A minibinder against a DUF2147 domain-containing protein from Bacteroidota

Target sequence: MDGIKIVYYFTVLFKHSFFNLQNNYHMWKLVFSLSLLIFTSALSAQKSSPLGIWKTIDDETKEAKSYMELYEKNGKVYGKVTKLLLKPADTVCEKCKGDKANKPLVGMILIDGLVKAGEVWKGANILDPVTGNYYDCTIWLSETTENELKVKGKHWTGLSRTQTWYRVKS

Starting binder sequence: MEKNELRAFEVFGQGVYIYIDREKGKVTHVFYDEEGRLAKHEQPLEQYLSMVEGLSDEEKIELLEKDPEILALVERVIKQ

All structures and binding outcomes described here were computed, and none was measured in an experiment.

The first mutant carried Ala8→Gly in the binder's first strand, where the alanine had no steady contact with the target. Predicted affinity was far lower, and the complex could no longer be modelled with confidence. No lost contact explained this, but glycine favors strands poorly and may have loosened the binder's sheet. The starting sequence remained the working design.

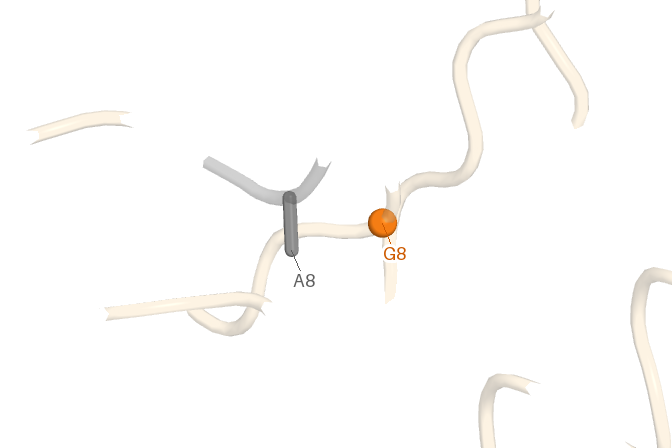
Ala8→Gly overlaid on the earlier pose, with no target residue near enough to draw; close-ups show old side chains in gray, new ones in orange and target residues in blue. The close-ups each come from a single predicted structure, whose polar contacts are dashed; the text goes by what most predictions agree on, which may be fewer bonds.

The second mutant introduced Gln43→Met in the fourth strand, where the glutamine only grazed the target's Trp156. Predicted affinity rose, and this became the working design. Met43 packed against Trp156, and the binder's Phe9 gained a contact with the target's Thr157. A flexible, nonpolar side chain probably suited the broad indole ring better than an amide, which pays a price for leaving water.

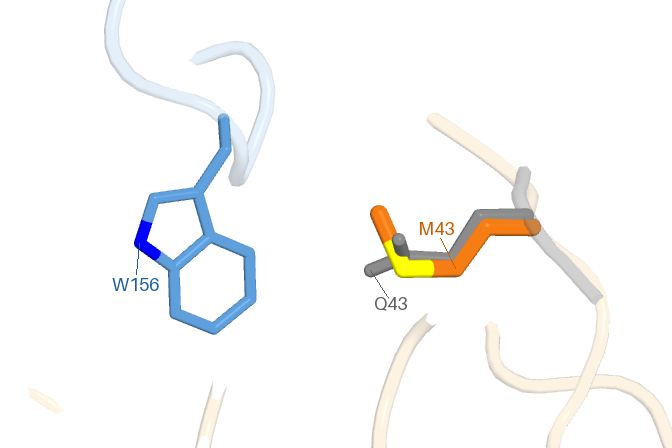
Gln43→Met beside the target's Trp156, with the old binder superimposed on the new pose.

Next came Glu34→Arg. This loop glutamate lay against the target's Ser160, Arg161 and Thr162, forming hydrogen bonds with Ser160 and Thr162, including the latter's backbone. The replacement sharply lowered predicted affinity and was discarded. No reliable pose emerged. Arginine cannot stand in for a carboxylate as a hydrogen-bond acceptor, and its positive charge may also have been unwelcome near Arg161.

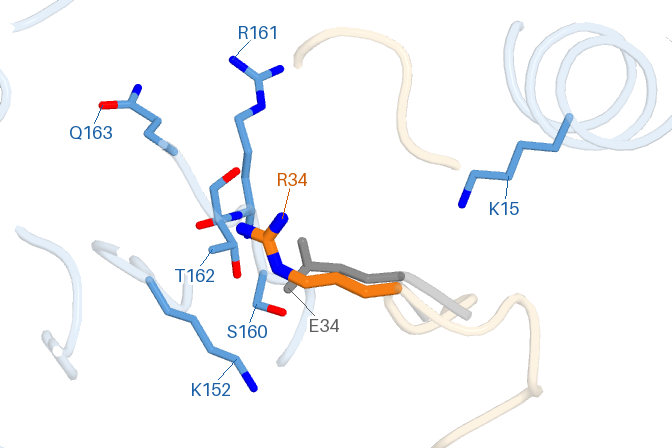
Glu34→Arg overlaid on the earlier pose, near the target's Lys152, Ser160, Arg161 and Thr162.

In the fourth mutant, Val16→Thr altered a second-strand residue that rested on the target's Thr157 and Leu159. Predicted affinity fell far below that of the working design, and the binder's placement became uncertain. Threonine has nearly the shape of valine but trades a methyl for a hydroxyl, so the likely fault was polarity in a nonpolar contact. Valine was kept.

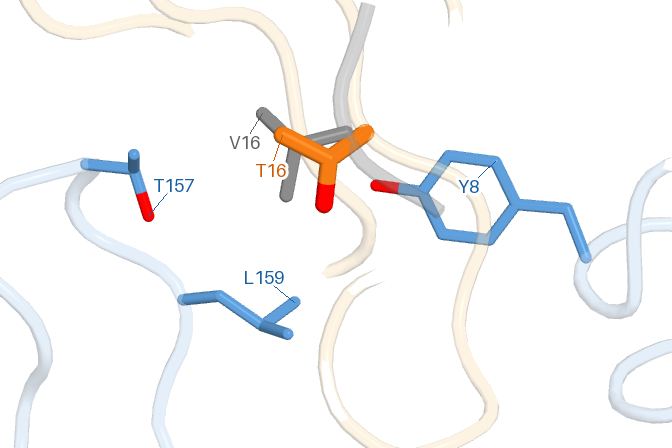
Val16→Thr superimposed on the earlier pose, with the target's Tyr8, Thr157 and Leu159.

The fifth mutant combined Phe31→Pro + Val52→Met. Phe31, in the third strand, covered the target's Gly158 and Leu159, while Val52, in the first helix, touched its Trp156. The pair was much lower in predicted affinity, gave no trustworthy pose and was dropped. Proline was the likelier culprit, since it removes both the aromatic ring and a backbone NH used in strand pairing, but neither replacement was tested alone.

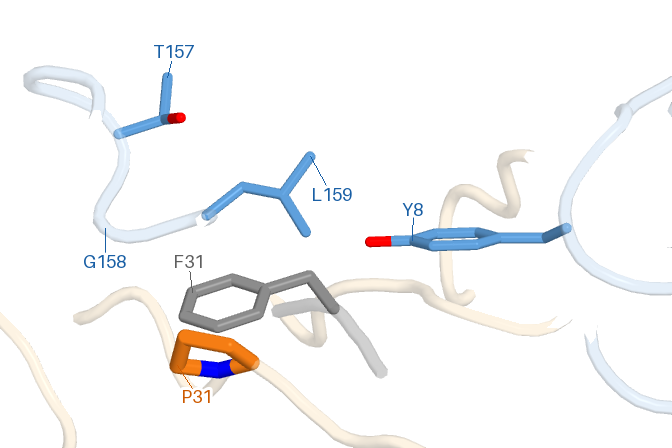
Phe31→Pro overlaid on the earlier pose, near the target's Thr157, Gly158 and Leu159.

The sixth mutant carried Val11→Leu + Glu34→Gly + Tyr48→Arg. In the first strand, Val11 met the target's His155 and Leu159; Glu34 made its hydrogen bonds to Ser160 and Thr162; and the helical Tyr48 leaned on Trp156. A large drop in predicted affinity followed, with no dependable pose, and the working design stood. Glycine would have erased the glutamate's side-chain bonds, and arginine would have put a charge in place of an aromatic partner for the tryptophan. The share of each replacement was unknown.

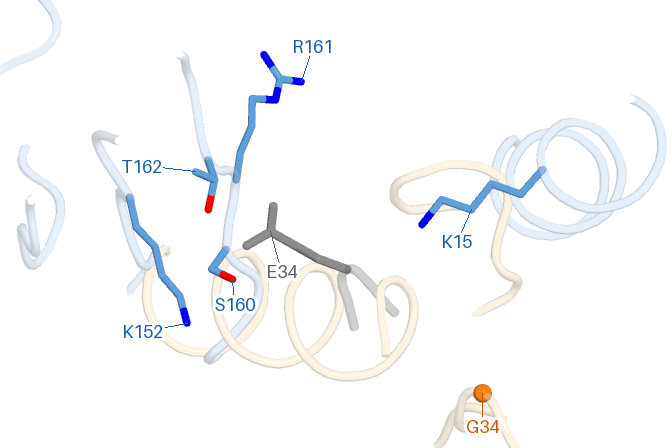
Glu34→Gly laid over the earlier pose, with the target's Lys152, Ser160, Arg161 and Thr162.

The seventh mutant paired Gln14→Asp + Glu34→Arg. Gln14, in the second strand, lay against the target's Leu159, and Glu34 against the stretch from Ser160 to Thr162. Predicted affinity was again far lower, the pose was unresolved, and both replacements were set aside. Because Arg34 alone had already caused such a loss, little could be learned about Asp14, except that it did not compensate.

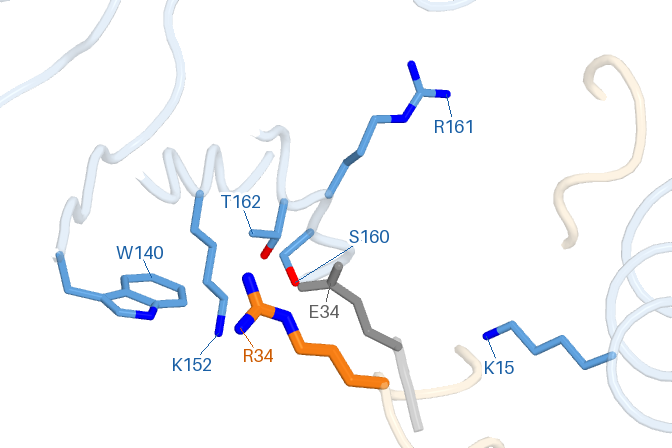
Glu34→Arg from the double mutant, overlaid on the earlier pose near the target's Lys152, Ser160, Arg161 and Thr162.

The eighth mutant, Val16→Asn, returned to the binder's contact with the target's Thr157 and Leu159. Here predicted affinity dropped steeply, and valine stayed. No convincing complex was obtained. Asparagine is polar like threonine and also less suited to a strand, so the two results together suggested that this position needed a nonpolar side chain.

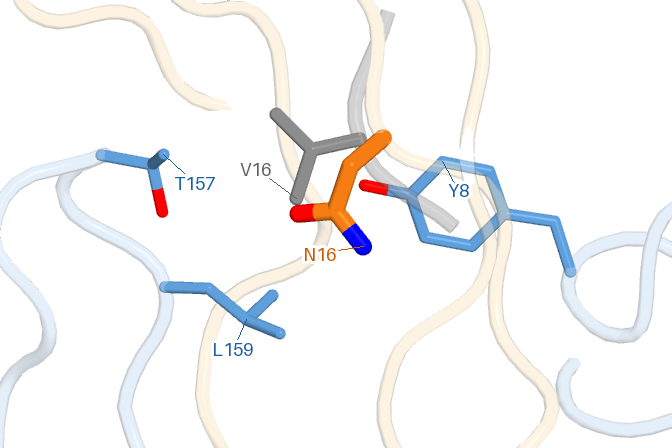
Val16→Asn placed on the earlier pose, beside the target's Tyr8, Thr157 and Leu159.

The ninth mutant contained Tyr17→Arg + Leu64→Phe, in the second strand and a loop respectively. Neither original residue touched the target consistently. The mutant had much lower predicted affinity and no credible pose, and it was not retained. Interface contacts offered no explanation; a disturbance of the binder's own packing was one possibility.

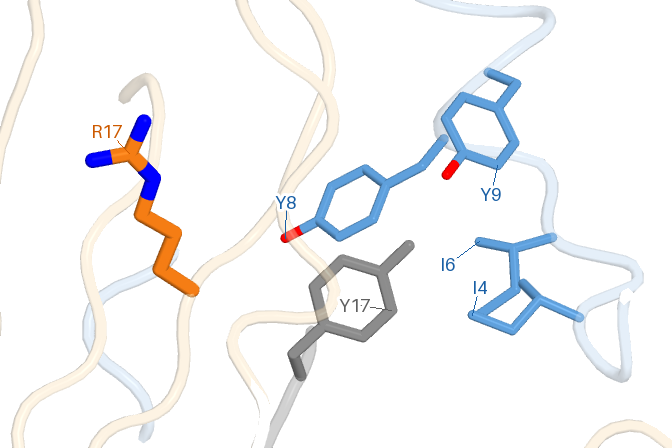
Tyr17→Arg overlaid on the earlier pose, with the target's Ile4, Ile6, Tyr8 and Tyr9.

The tenth mutant brought together Glu10→Lys + Phe31→His + Tyr32→Trp, all in strands. Glu10 had no lasting target contact, Phe31 packed on the target's Gly158 and Leu159, and Tyr32 just brushed Leu159. Predicted affinity was far lower, leaving the working design unchanged. This time a pose was obtained, in which His31 and Trp32 met the same partners as their predecessors and Lys10 met none. Elsewhere, the binder's Phe9 lost its packing on Thr157, and Glu34 its packing on Ser160. The more polar histidine may have been a poorer cover for Leu159, though the other replacements could also have shifted the sheet.

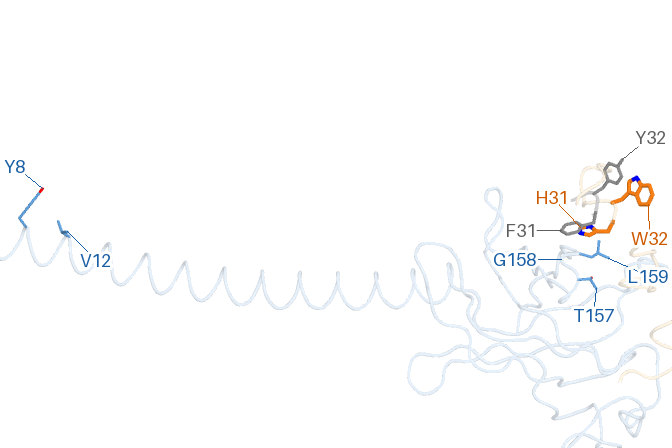
Phe31→His + Tyr32→Trp, shown with the target's Thr157, Gly158 and Leu159.

In the eleventh mutant, His41→Tyr changed a fourth-strand residue that packed on the target's Thr157 and Gly158 and formed a hydrogen bond to the backbone of Trp156. Predicted affinity was essentially unchanged, and histidine was kept. Tyrosine preserved the packing without the hydrogen bond, which suggested that covering this spot mattered more than the bond did.

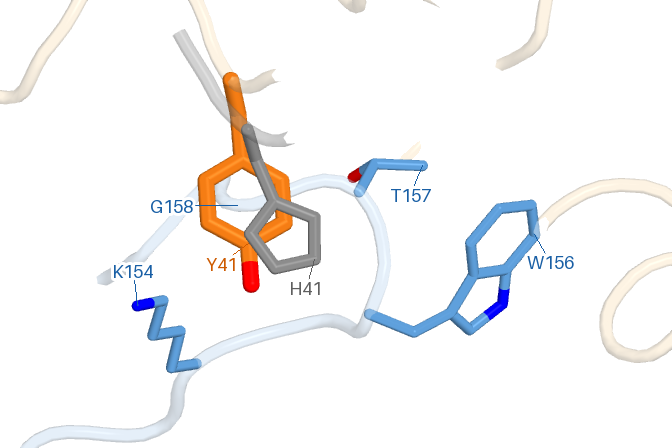
His41→Tyr beside the target's Lys154, Trp156, Thr157 and Gly158.

The twelfth mutant was Met51→Lys + Ser56→Arg. Met51, in the first helix, rested on the target's Trp156, whereas the loop residue Ser56 had no steady partner on the target. The pair gave higher predicted affinity and passed into the working design. Lys51 still packed on Trp156, plausibly because a lysine can lay its methylene chain along an indole while its charge stays near the ring or in water. Arg56 formed a hydrogen bond to the backbone of the target's Thr131, but also approached the like charge of Lys97. This mutant could not show which replacement was responsible.

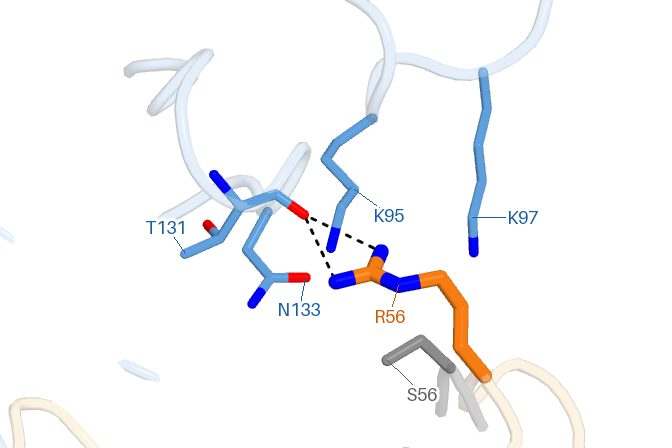
Ser56→Arg with the target's Lys95, Lys97, Thr131 and Asn133.

The thirteenth mutant joined Val11→His + His41→Ile. Val11 had packed on the target's His155 and Leu159, and His41 on Thr157 and Gly158. Predicted affinity stayed about level, and neither replacement was adopted. His11 kept the His155 contact and exchanged Leu159 for packing and a hydrogen bond with Tyr135, while Ile41 covered the same residues as before. The binder's Arg56 settled against Thr131 and away from Lys97, but its Glu59 lost a hydrogen bond to Asn133. Gains and losses may have cancelled.

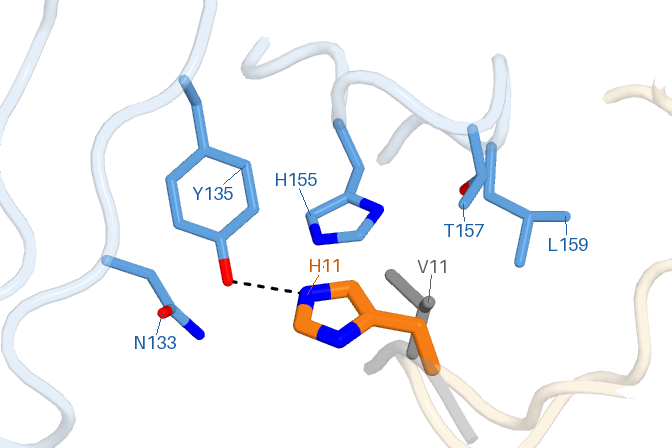
Val11→His among the target's Asn133, Tyr135, His155, Thr157 and Leu159.

The fourteenth mutant carried His29→Asn + Arg56→Ser + Ile78→Val. His29, in the third strand, touched the target's Thr157; Arg56 bonded to the Thr131 backbone near Lys97; and Ile78, in the second helix, made no regular target contact. There was little change in predicted affinity, so the working design was retained. Asn29 kept the packing on Thr157 and added a hydrogen bond to its backbone, a task well suited to a short amide. Neither Ser56 nor Val78 engaged the target. Giving up the arginine removed a hydrogen bond and a probable repulsion together, and in this combination it proved dispensable.

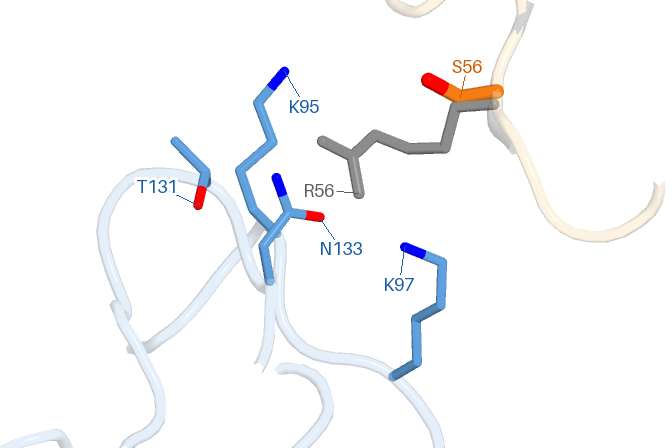
Arg56→Ser near the target's Lys95, Lys97, Thr131 and Asn133.

The fifteenth mutant was Arg22→Tyr + His29→Asn + Arg56→Ser. Arg22 sat in a loop without steady target contact, while His29 met the target's Thr157 and Arg56 lay by Thr131 and Lys97. Predicted affinity came out higher, and all three replacements entered the working design. Asn29 again bonded to the Thr157 backbone, and neither Tyr22 nor Ser56 held a target contact. This mutant differed from the preceding one only in having Tyr22 and keeping Ile78, so the contacts did not explain its advantage, which may have arisen within the binder.

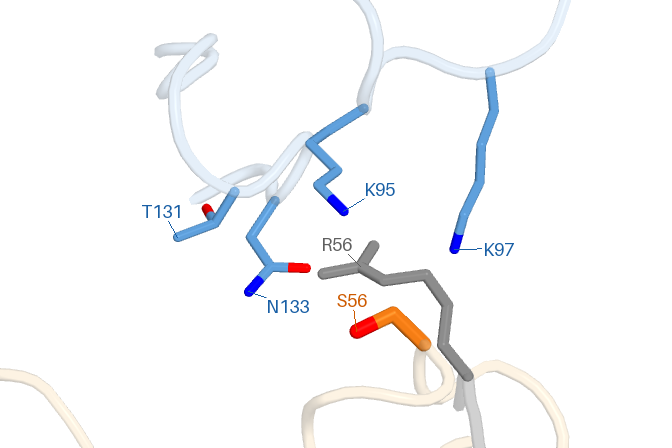
Arg56→Ser from the mutant containing Tyr22, with the target's Lys95, Lys97, Thr131 and Asn133.

That mutant was the best design overall. It differed from the start by Arg22→Tyr + His29→Asn + Gln43→Met + Met51→Lys, and had far higher predicted affinity and a confidently modelled interface.

Final binder sequence: MEKNELRAFEVFGQGVYIYIDYEKGKVTNVFYDEEGRLAKHEMPLEQYLSKVEGLSDEEKIELLEKDPEILALVERVIKQ

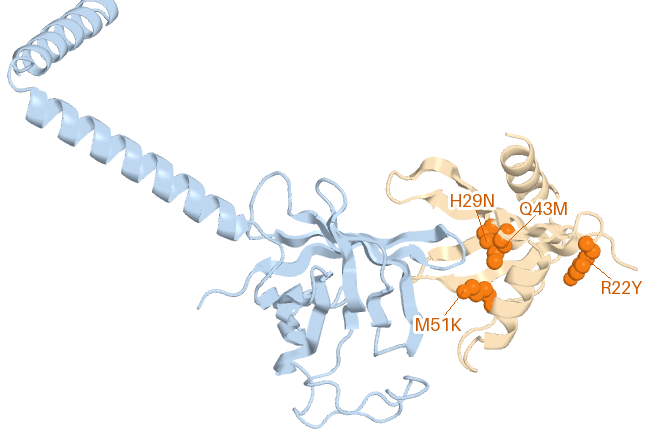
The final complex, with the target in pale blue, the binder in pale orange and side chains that differ from the start as orange spheres.

The predictions favored a largely nonpolar binder surface against the target's stretch from His155 to Thr162. The target's Leu159 was covered by the binder's Val11, Phe12, Gln14, Val16 and Phe31, and its Trp156 by Phe9, Met43, Tyr48 and Lys51. The clearest preferences, from single replacements, were for methionine over glutamine at binder position 43, valine over polar residues at 16, and glutamate over arginine at 34, where it bonded to the target's Ser160 and Thr162. Phenylalanine at 31 and a long side chain at 51 were also favored, on evidence from combined replacements. Position 41 appeared tolerant of tyrosine or isoleucine, and position 11, in combination, of histidine.

Polar contacts completed the modelled interface. The binder's Asn29 bonded to the backbone of the target's Thr157, the backbones of Phe12 and Gly54 bonded to the target's Arg161 and Lys97, Glu58 formed a salt bridge with Lys95, and Glu59 bonded to Asn133. The predictions argued against polar side chains at binder position 16, loss of the carboxylate at 34, and glycine or proline at the strand positions tried. They also called for care away from the interface, where some replacements brought large predicted losses without removing any direct contact.